An arginine with an acidic partner reaching across from the binder is the most distinctive residue of this site on a bacterial BolA family transcriptional regulator. It sat on a target strand that paired with the second strand of a 64-residue minibinder, with target helices alongside. All structures and changes in binding described here were computed for each variant rather than measured.

Target: MDRVKWIETTLRRALAPSHLAVEDESEKHAGHAGAAAGGGHFRVLIVSESFRGQAPVARHSAVYAALGTAMKSEIHALALRTLTQEEWERNPRGA

Starting binder: GQIFYFTSEKDYAAKALEKIKEAHKKGYPNKDIELTLFPLSEKDYVLIISLPDGSRVYLYYRKQ

The predicted pose of the binder on its target:
Amino acid sequence: MDRVKWIETTLRRALAPSHLAVEDESEKHAGHAGAAAGGGHFRVLIVSESFRGQAPVARHSAVYAALGTAMKSEIHALALRTLTQEEWERNPRGA
Amino acid sequence: GQIFYFTSEKDYAAKALEKIKEAHKKGYPNKDIELTLFPLSEKDYVLIISLPDGSRVYLYYRKQ
């Protein structure tokens, strides 16, 4: 299974996001020392009501926990933007 | 960028929260703040907080 699709499926199941975007950035970091370990670099934007009442660090930890052991071998670096539905709606893309 | 080192998970989390609150005071909402976790080894991790002005905060954590 494609790592992007696996991340998407896993996060949809665990966090029930209203919006989810996963980008594989491994190409941009191909010369990076971390890339030599065979892991990939991914950027994720995730909007979930499950983040309500949580600061971004706690939200980040919840995403990490949902991905489980994949963080050890399949995902070398994970760049996250984590929003509640209210935060998403208050600051939409484009005016 | 600012660089901090920790061996306590509690202190590392508290510093991360402090820096996010500082970013909010500068007018950066949560959607503009990016958190990247980068495992350096089995025991060493860096959390990178990236802001829209290109500045970064590096929080190094060594697991005990």

That arginine was target R81. The first step changed its partner, E to R at position 34 in the binder's second strand, where glutamate had formed salt bridges with target R43 and R81 and rested against A79. In this variant, the predicted interaction was greatly weakened. The binder could not be placed reliably, plausibly because a positive charge now faced the arginines. The start remained the working design.

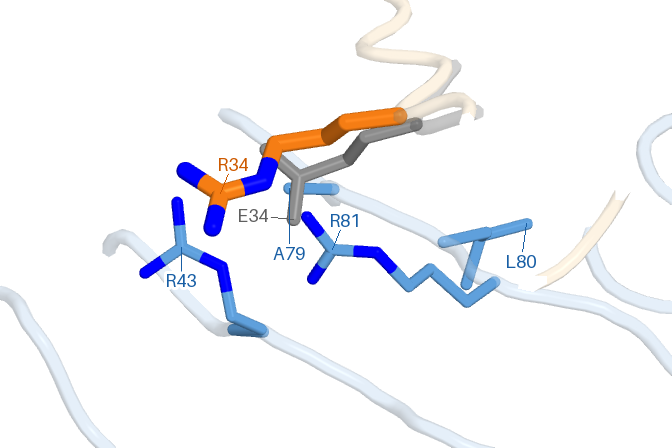
E to R at position 34, overlaid on the earlier pose, with the old side chain gray, the new one orange and target R43, A79 and R81 blue. These views use one predicted model apiece and draw its polar contacts as dashes; the text counts only contacts that most of the models share.

Next came I to V at loop position 33 and L to Y at position 47 in the third strand. The isoleucine had grazed target L80 and R81, and the leucine had leaned on target H60. With both in place, the modelled binder fell far short of the working design. No dependable pose emerged, and neither mutation could be blamed alone.

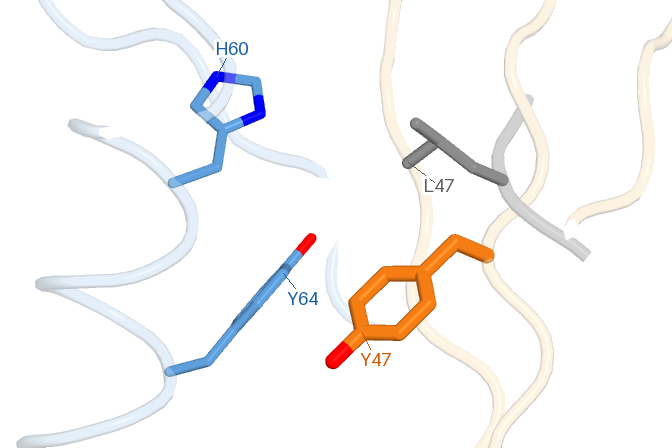
L to Y at position 47, beside target H60 and Y64.

I to Q at position 33 replaced the same light contact with target L80 and R81. The prediction was that this hurt binding badly. Placement was uncertain, and such slight contacts explained little, though isoleucine may have supported the binder's own loop.

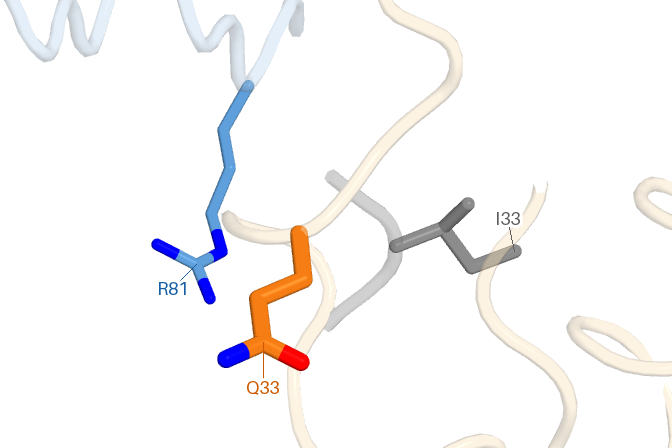
I to Q at position 33, overlaid on the earlier pose near target R81.

N to I at position 30 changed a loop residue that hydrogen-bonded to target E87. Carrying it, the binder formed a far weaker predicted interaction than the working design. It had no settled pose, perhaps because a hydrocarbon side chain cannot donate that hydrogen bond.

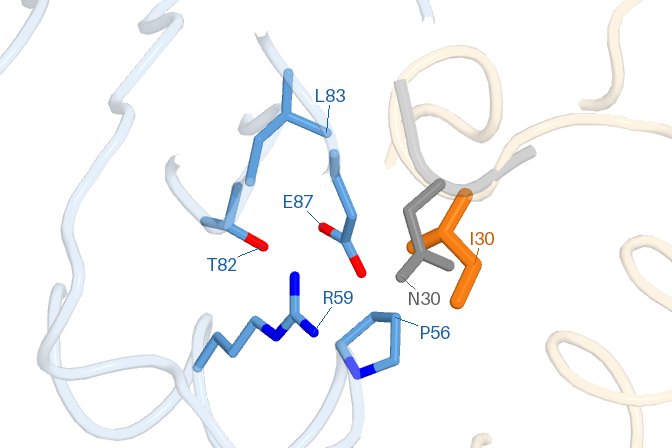
N to I at position 30, overlaid on the earlier pose near target P56, L83 and E87.

F to Q at position 38 replaced a second-strand ring that skimmed target H41, H76 and A77. Against the target, this variant was predicted to perform better, and it became the working design. Glutamine only brushed target H76, so contacts did not explain the gain; possibly the bulky ring had fitted poorly.

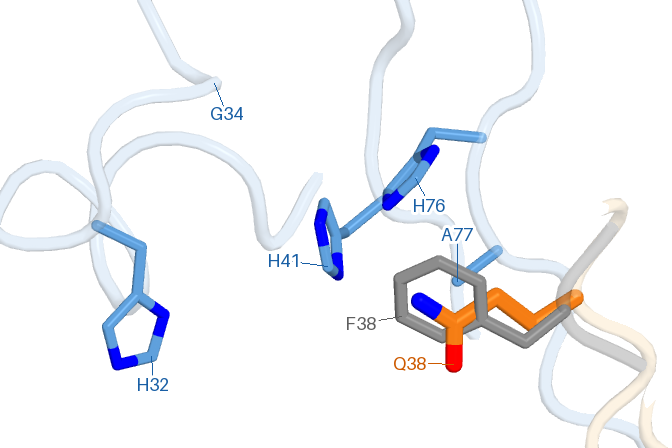
F to Q at position 38, with target H41, H76 and A77.

E to Y at position 34 returned to the glutamate bridging target R43 and R81. Here the computed interaction was sharply weakened. No reliable pose was found, and I suspect a neutral ring could not substitute for the negative charge.

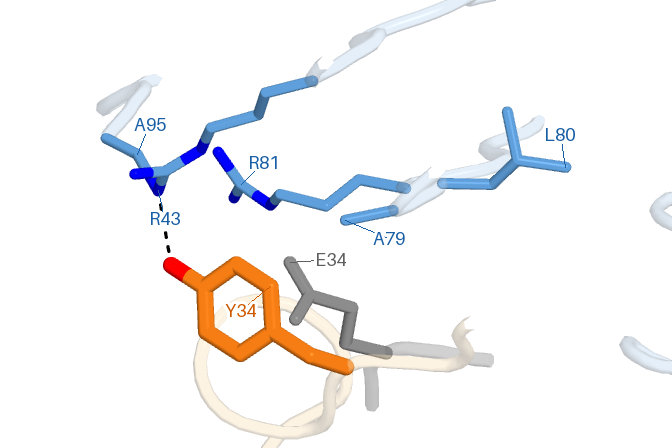
E to Y at position 34, with target R43, A79 and R81.

Another step combined K to A at loop position 31 with L to K at strand position 35. Binder K31 had touched target L83 and N91, while binder L35 had met target P56 and H60 and bonded backbone to backbone with L80. With these in place, the binder was expected to underperform the working design severely. Its placement was unresolved. Burying a charge at position 35 could be costly, but the mutations were not separated.

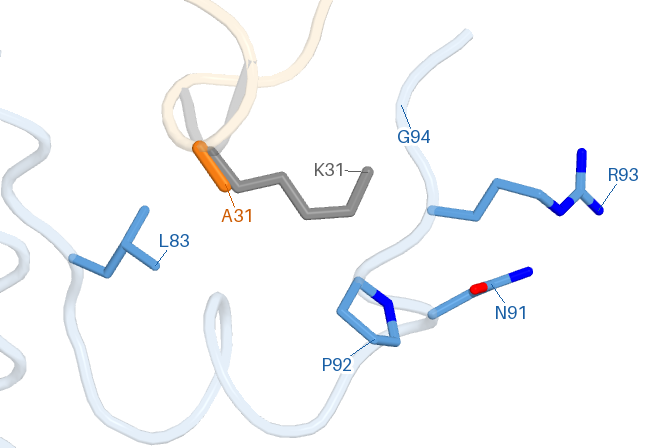
K to A at position 31, overlaid on the earlier pose near target L83 and N91.

G to N at loop position 27 came with Q to S at position 38. The glycine had no lasting target contact, and the glutamine had just reached target H76. In the model, the pair seemed to hurt binding greatly. Without a trustworthy pose, altered loop geometry and a poorer strand-forming residue both remained possible causes.

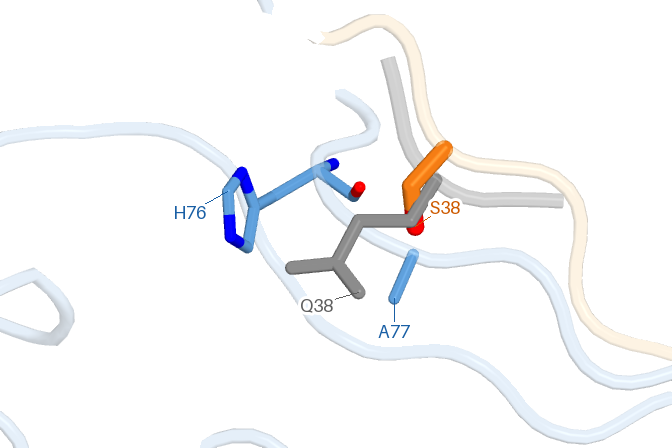
Q to S at position 38, overlaid on the earlier pose near target H76 and A77.

Q to I at position 38 changed only the residue brushing target H76. The resulting predicted interaction about matched that of the working design, so glutamine stayed. Isoleucine settled against target A77, suggesting that a medium-sized side chain could serve here whether polar or not.

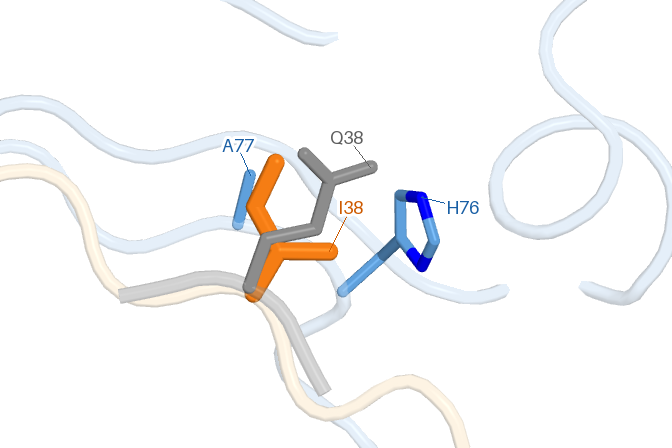
Q to I at position 38, with target H76 and A77.

K to F at position 31 replaced the lysine that lay against target L83 and N91 and hydrogen-bonded to the latter's backbone. This variant performed better in the prediction and was carried forward. Phenylalanine contacted target L83, W88 and N91, with a backbone hydrogen bond to R81, although binder L37 lost touch with target H60. The leucine and tryptophan surface probably suited a ring better than a flexible, charged chain.

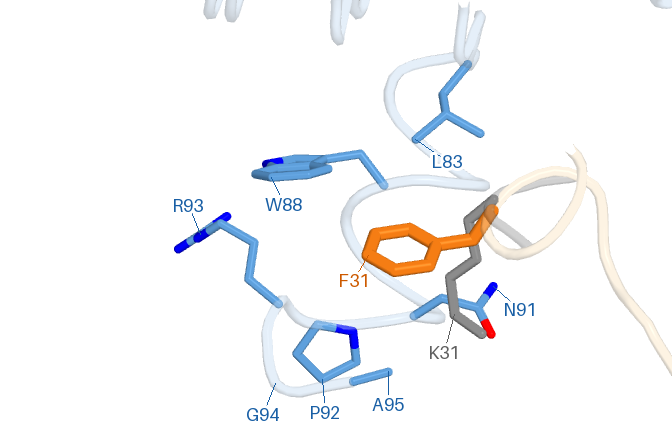
K to F at position 31, with target L83, W88 and N91.

A to W at position 13, in the first helix, accompanied L to W at position 35. The alanine had scarcely reached target V57, and the leucine had rested on target H60. In the double variant, the modelled interaction was much weakened. Both tryptophans met target V57, and binder W35 also touched target P56 and H60, while binder A16 lost its contact with V57. The large rings may have crowded that helix, though their separate effects were unknown.

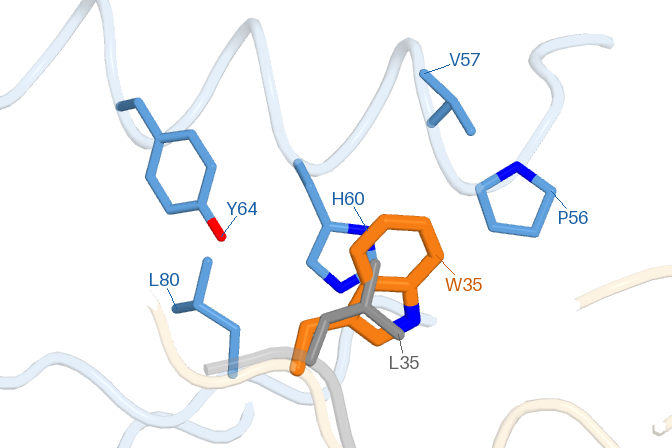
L to W at position 35, with target P56, V57 and H60.

P to R at position 39 changed a second-strand proline lying against target M71. With arginine in place, the binder was predicted to outbind the working design, and the mutation was kept. It lay along target K72 and paired its backbone with H76, which binder Q38 now also pressed against. Proline lacks an amide hydrogen, so replacing it likely let the strand pairing extend.

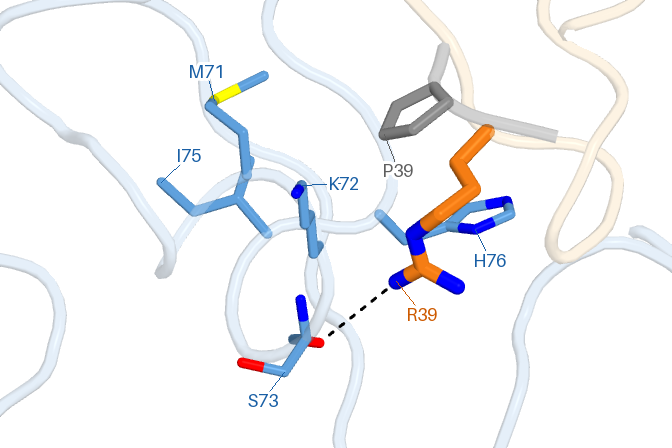
P to R at position 39, with target M71, K72 and H76.

L to F at position 35 enlarged the side chain facing target P56 and H60. This looked neutral for computed binding, and leucine stayed. Phenylalanine preserved those contacts and the backbone pairing with target L80, while binder N30 slipped off target P56. Apparently a modest ring fitted without adding anything.

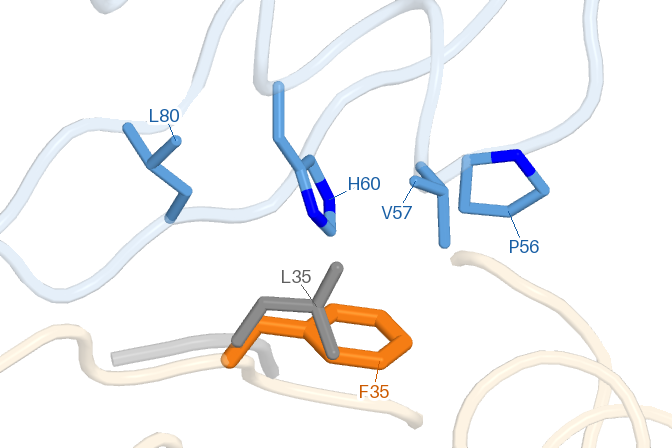
L to F at position 35, with target P56, H60 and L80.

N to V at position 30 replaced the asparagine that touched target P56 and hydrogen-bonded to E87. Carrying valine, the binder made a far weaker modelled interaction than the working design. Valine met target L83 and E87 without the hydrogen bond, although binder R39 gained one to the target K72 backbone. As with isoleucine, losing the polar amide seemed the likely cost.

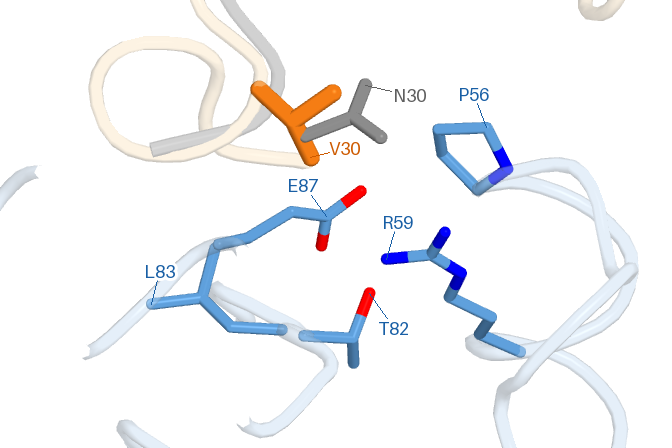
N to V at position 30, with target P56, L83 and E87.

E to D at position 34 shortened the acid that, in this working design, bridged to target R43 and lay across A79 and R81. The variant was predicted to perform worse. Aspartate kept the salt bridge but lost the packing, while binder R39 again bonded to target K72. Reach appeared to matter along with charge.

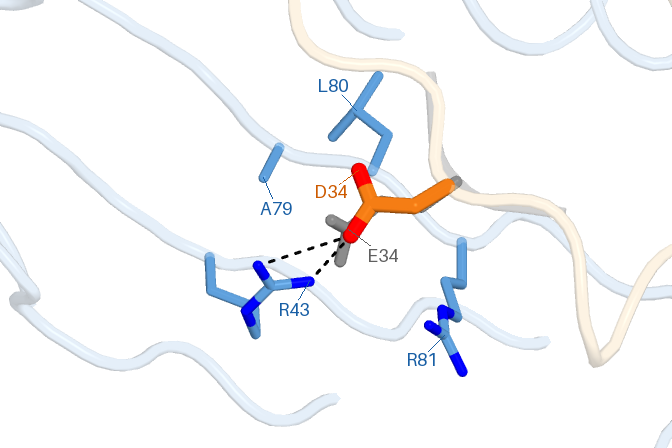
E to D at position 34, with target R43, A79 and R81.

K to A at position 63 removed a loop lysine close to the like-charged target K72. The predicted interaction was essentially preserved, and the lysine stayed. Alanine made no consistent contact; binder F31 picked up target R93, and binder N30 left target P56. Any repulsion between the flexible lysines was probably small.

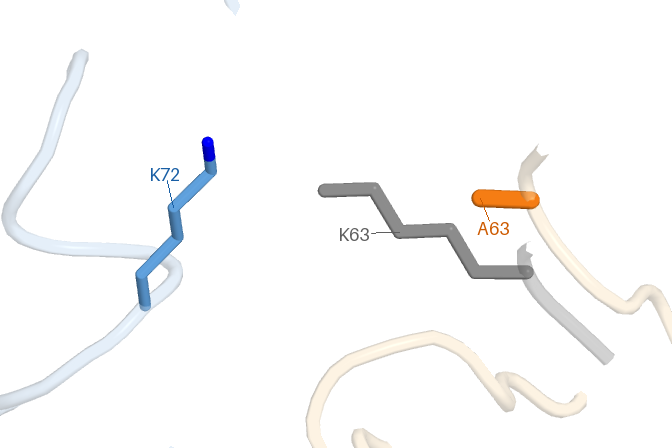
K to A at position 63, near target K72.

A to L at position 13 and L to D at position 17 both altered the first helix. The alanine had grazed target V57, and the leucine target A55 and V57. With the pair in place, the modelled binder appeared to outbind the working design, and both were kept. Binder L13 now rested on target V57 and binder D17 remained peripheral, while binder N30 and L35 lost contact with target P56. Better cover of the valine was a plausible reason, but neither mutation was tested alone.

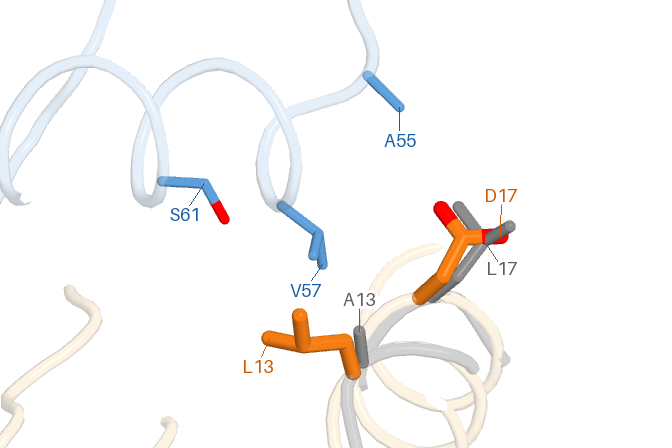
A to L at position 13 and L to D at position 17, with target A55, V57 and S61.

E to K at position 34 was paired with L to P at position 37. The glutamate had bridged target R43 and R81, and the leucine had touched target Y64 and paired with the L78 backbone. By prediction, this hurt binding severely. No credible pose remained; charge repulsion and a proline interrupting the strand could each have contributed.

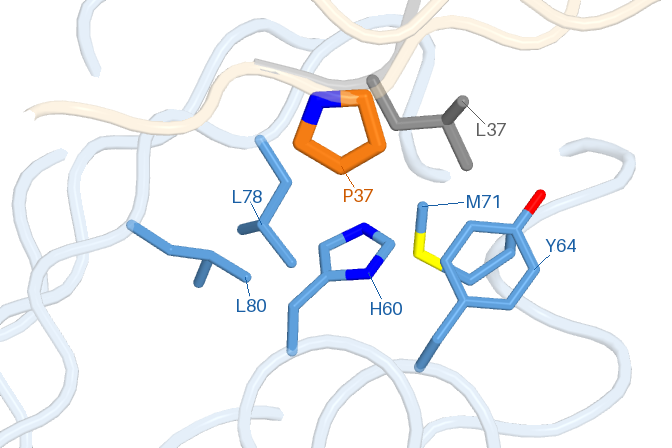
L to P at position 37, with target H60, Y64 and L78.

The best design overall carried L13, D17, F31, Q38 and R39, and its predicted binding was far better than the start's, with a confidently modelled interface.

Final binder: GQIFYFTSEKDYLAKADEKIKEAHKKGYPNFDIELTLQRLSEKDYVLIISLPDGSRVYLYYRKQ

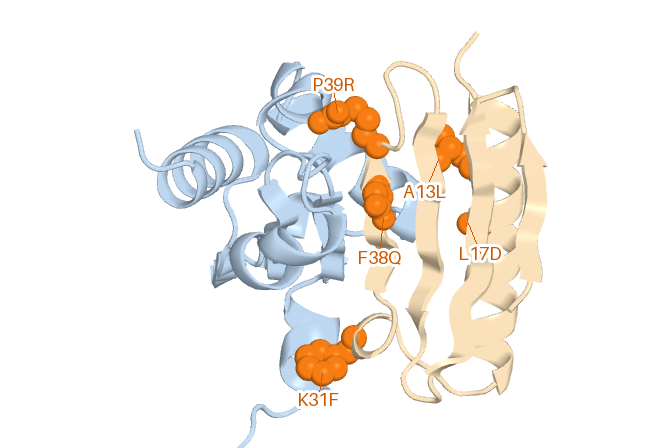
The final complex, with the target pale blue, the binder pale orange and side chains that differ from the start as orange spheres.

The predictions favored a binder strand paired with the backbone of target L80, L78 and H76 through positions 35, 37 and 39. Along it they preferred glutamate at 34 for target R43 and R81, leucine or phenylalanine at 35, and glutamine or isoleucine at 38. Leucine at 37 covered target Y64, and arginine at 39 ultimately hydrogen-bonded to the backbone of target M71, S73 and I75. In the preceding loop they favored asparagine at 30 for target E87 and an aromatic ring at 31 for target L83 and W88; in the helix, leucine at 13 together with aspartate at 17. They disfavored shortening, neutralizing or reversing the acid at 34, hydrophobic residues at 30, glutamine at 33 and proline in the pairing strand. Lysine or tryptophan at 35 also looked best avoided, though that rested only on paired mutations.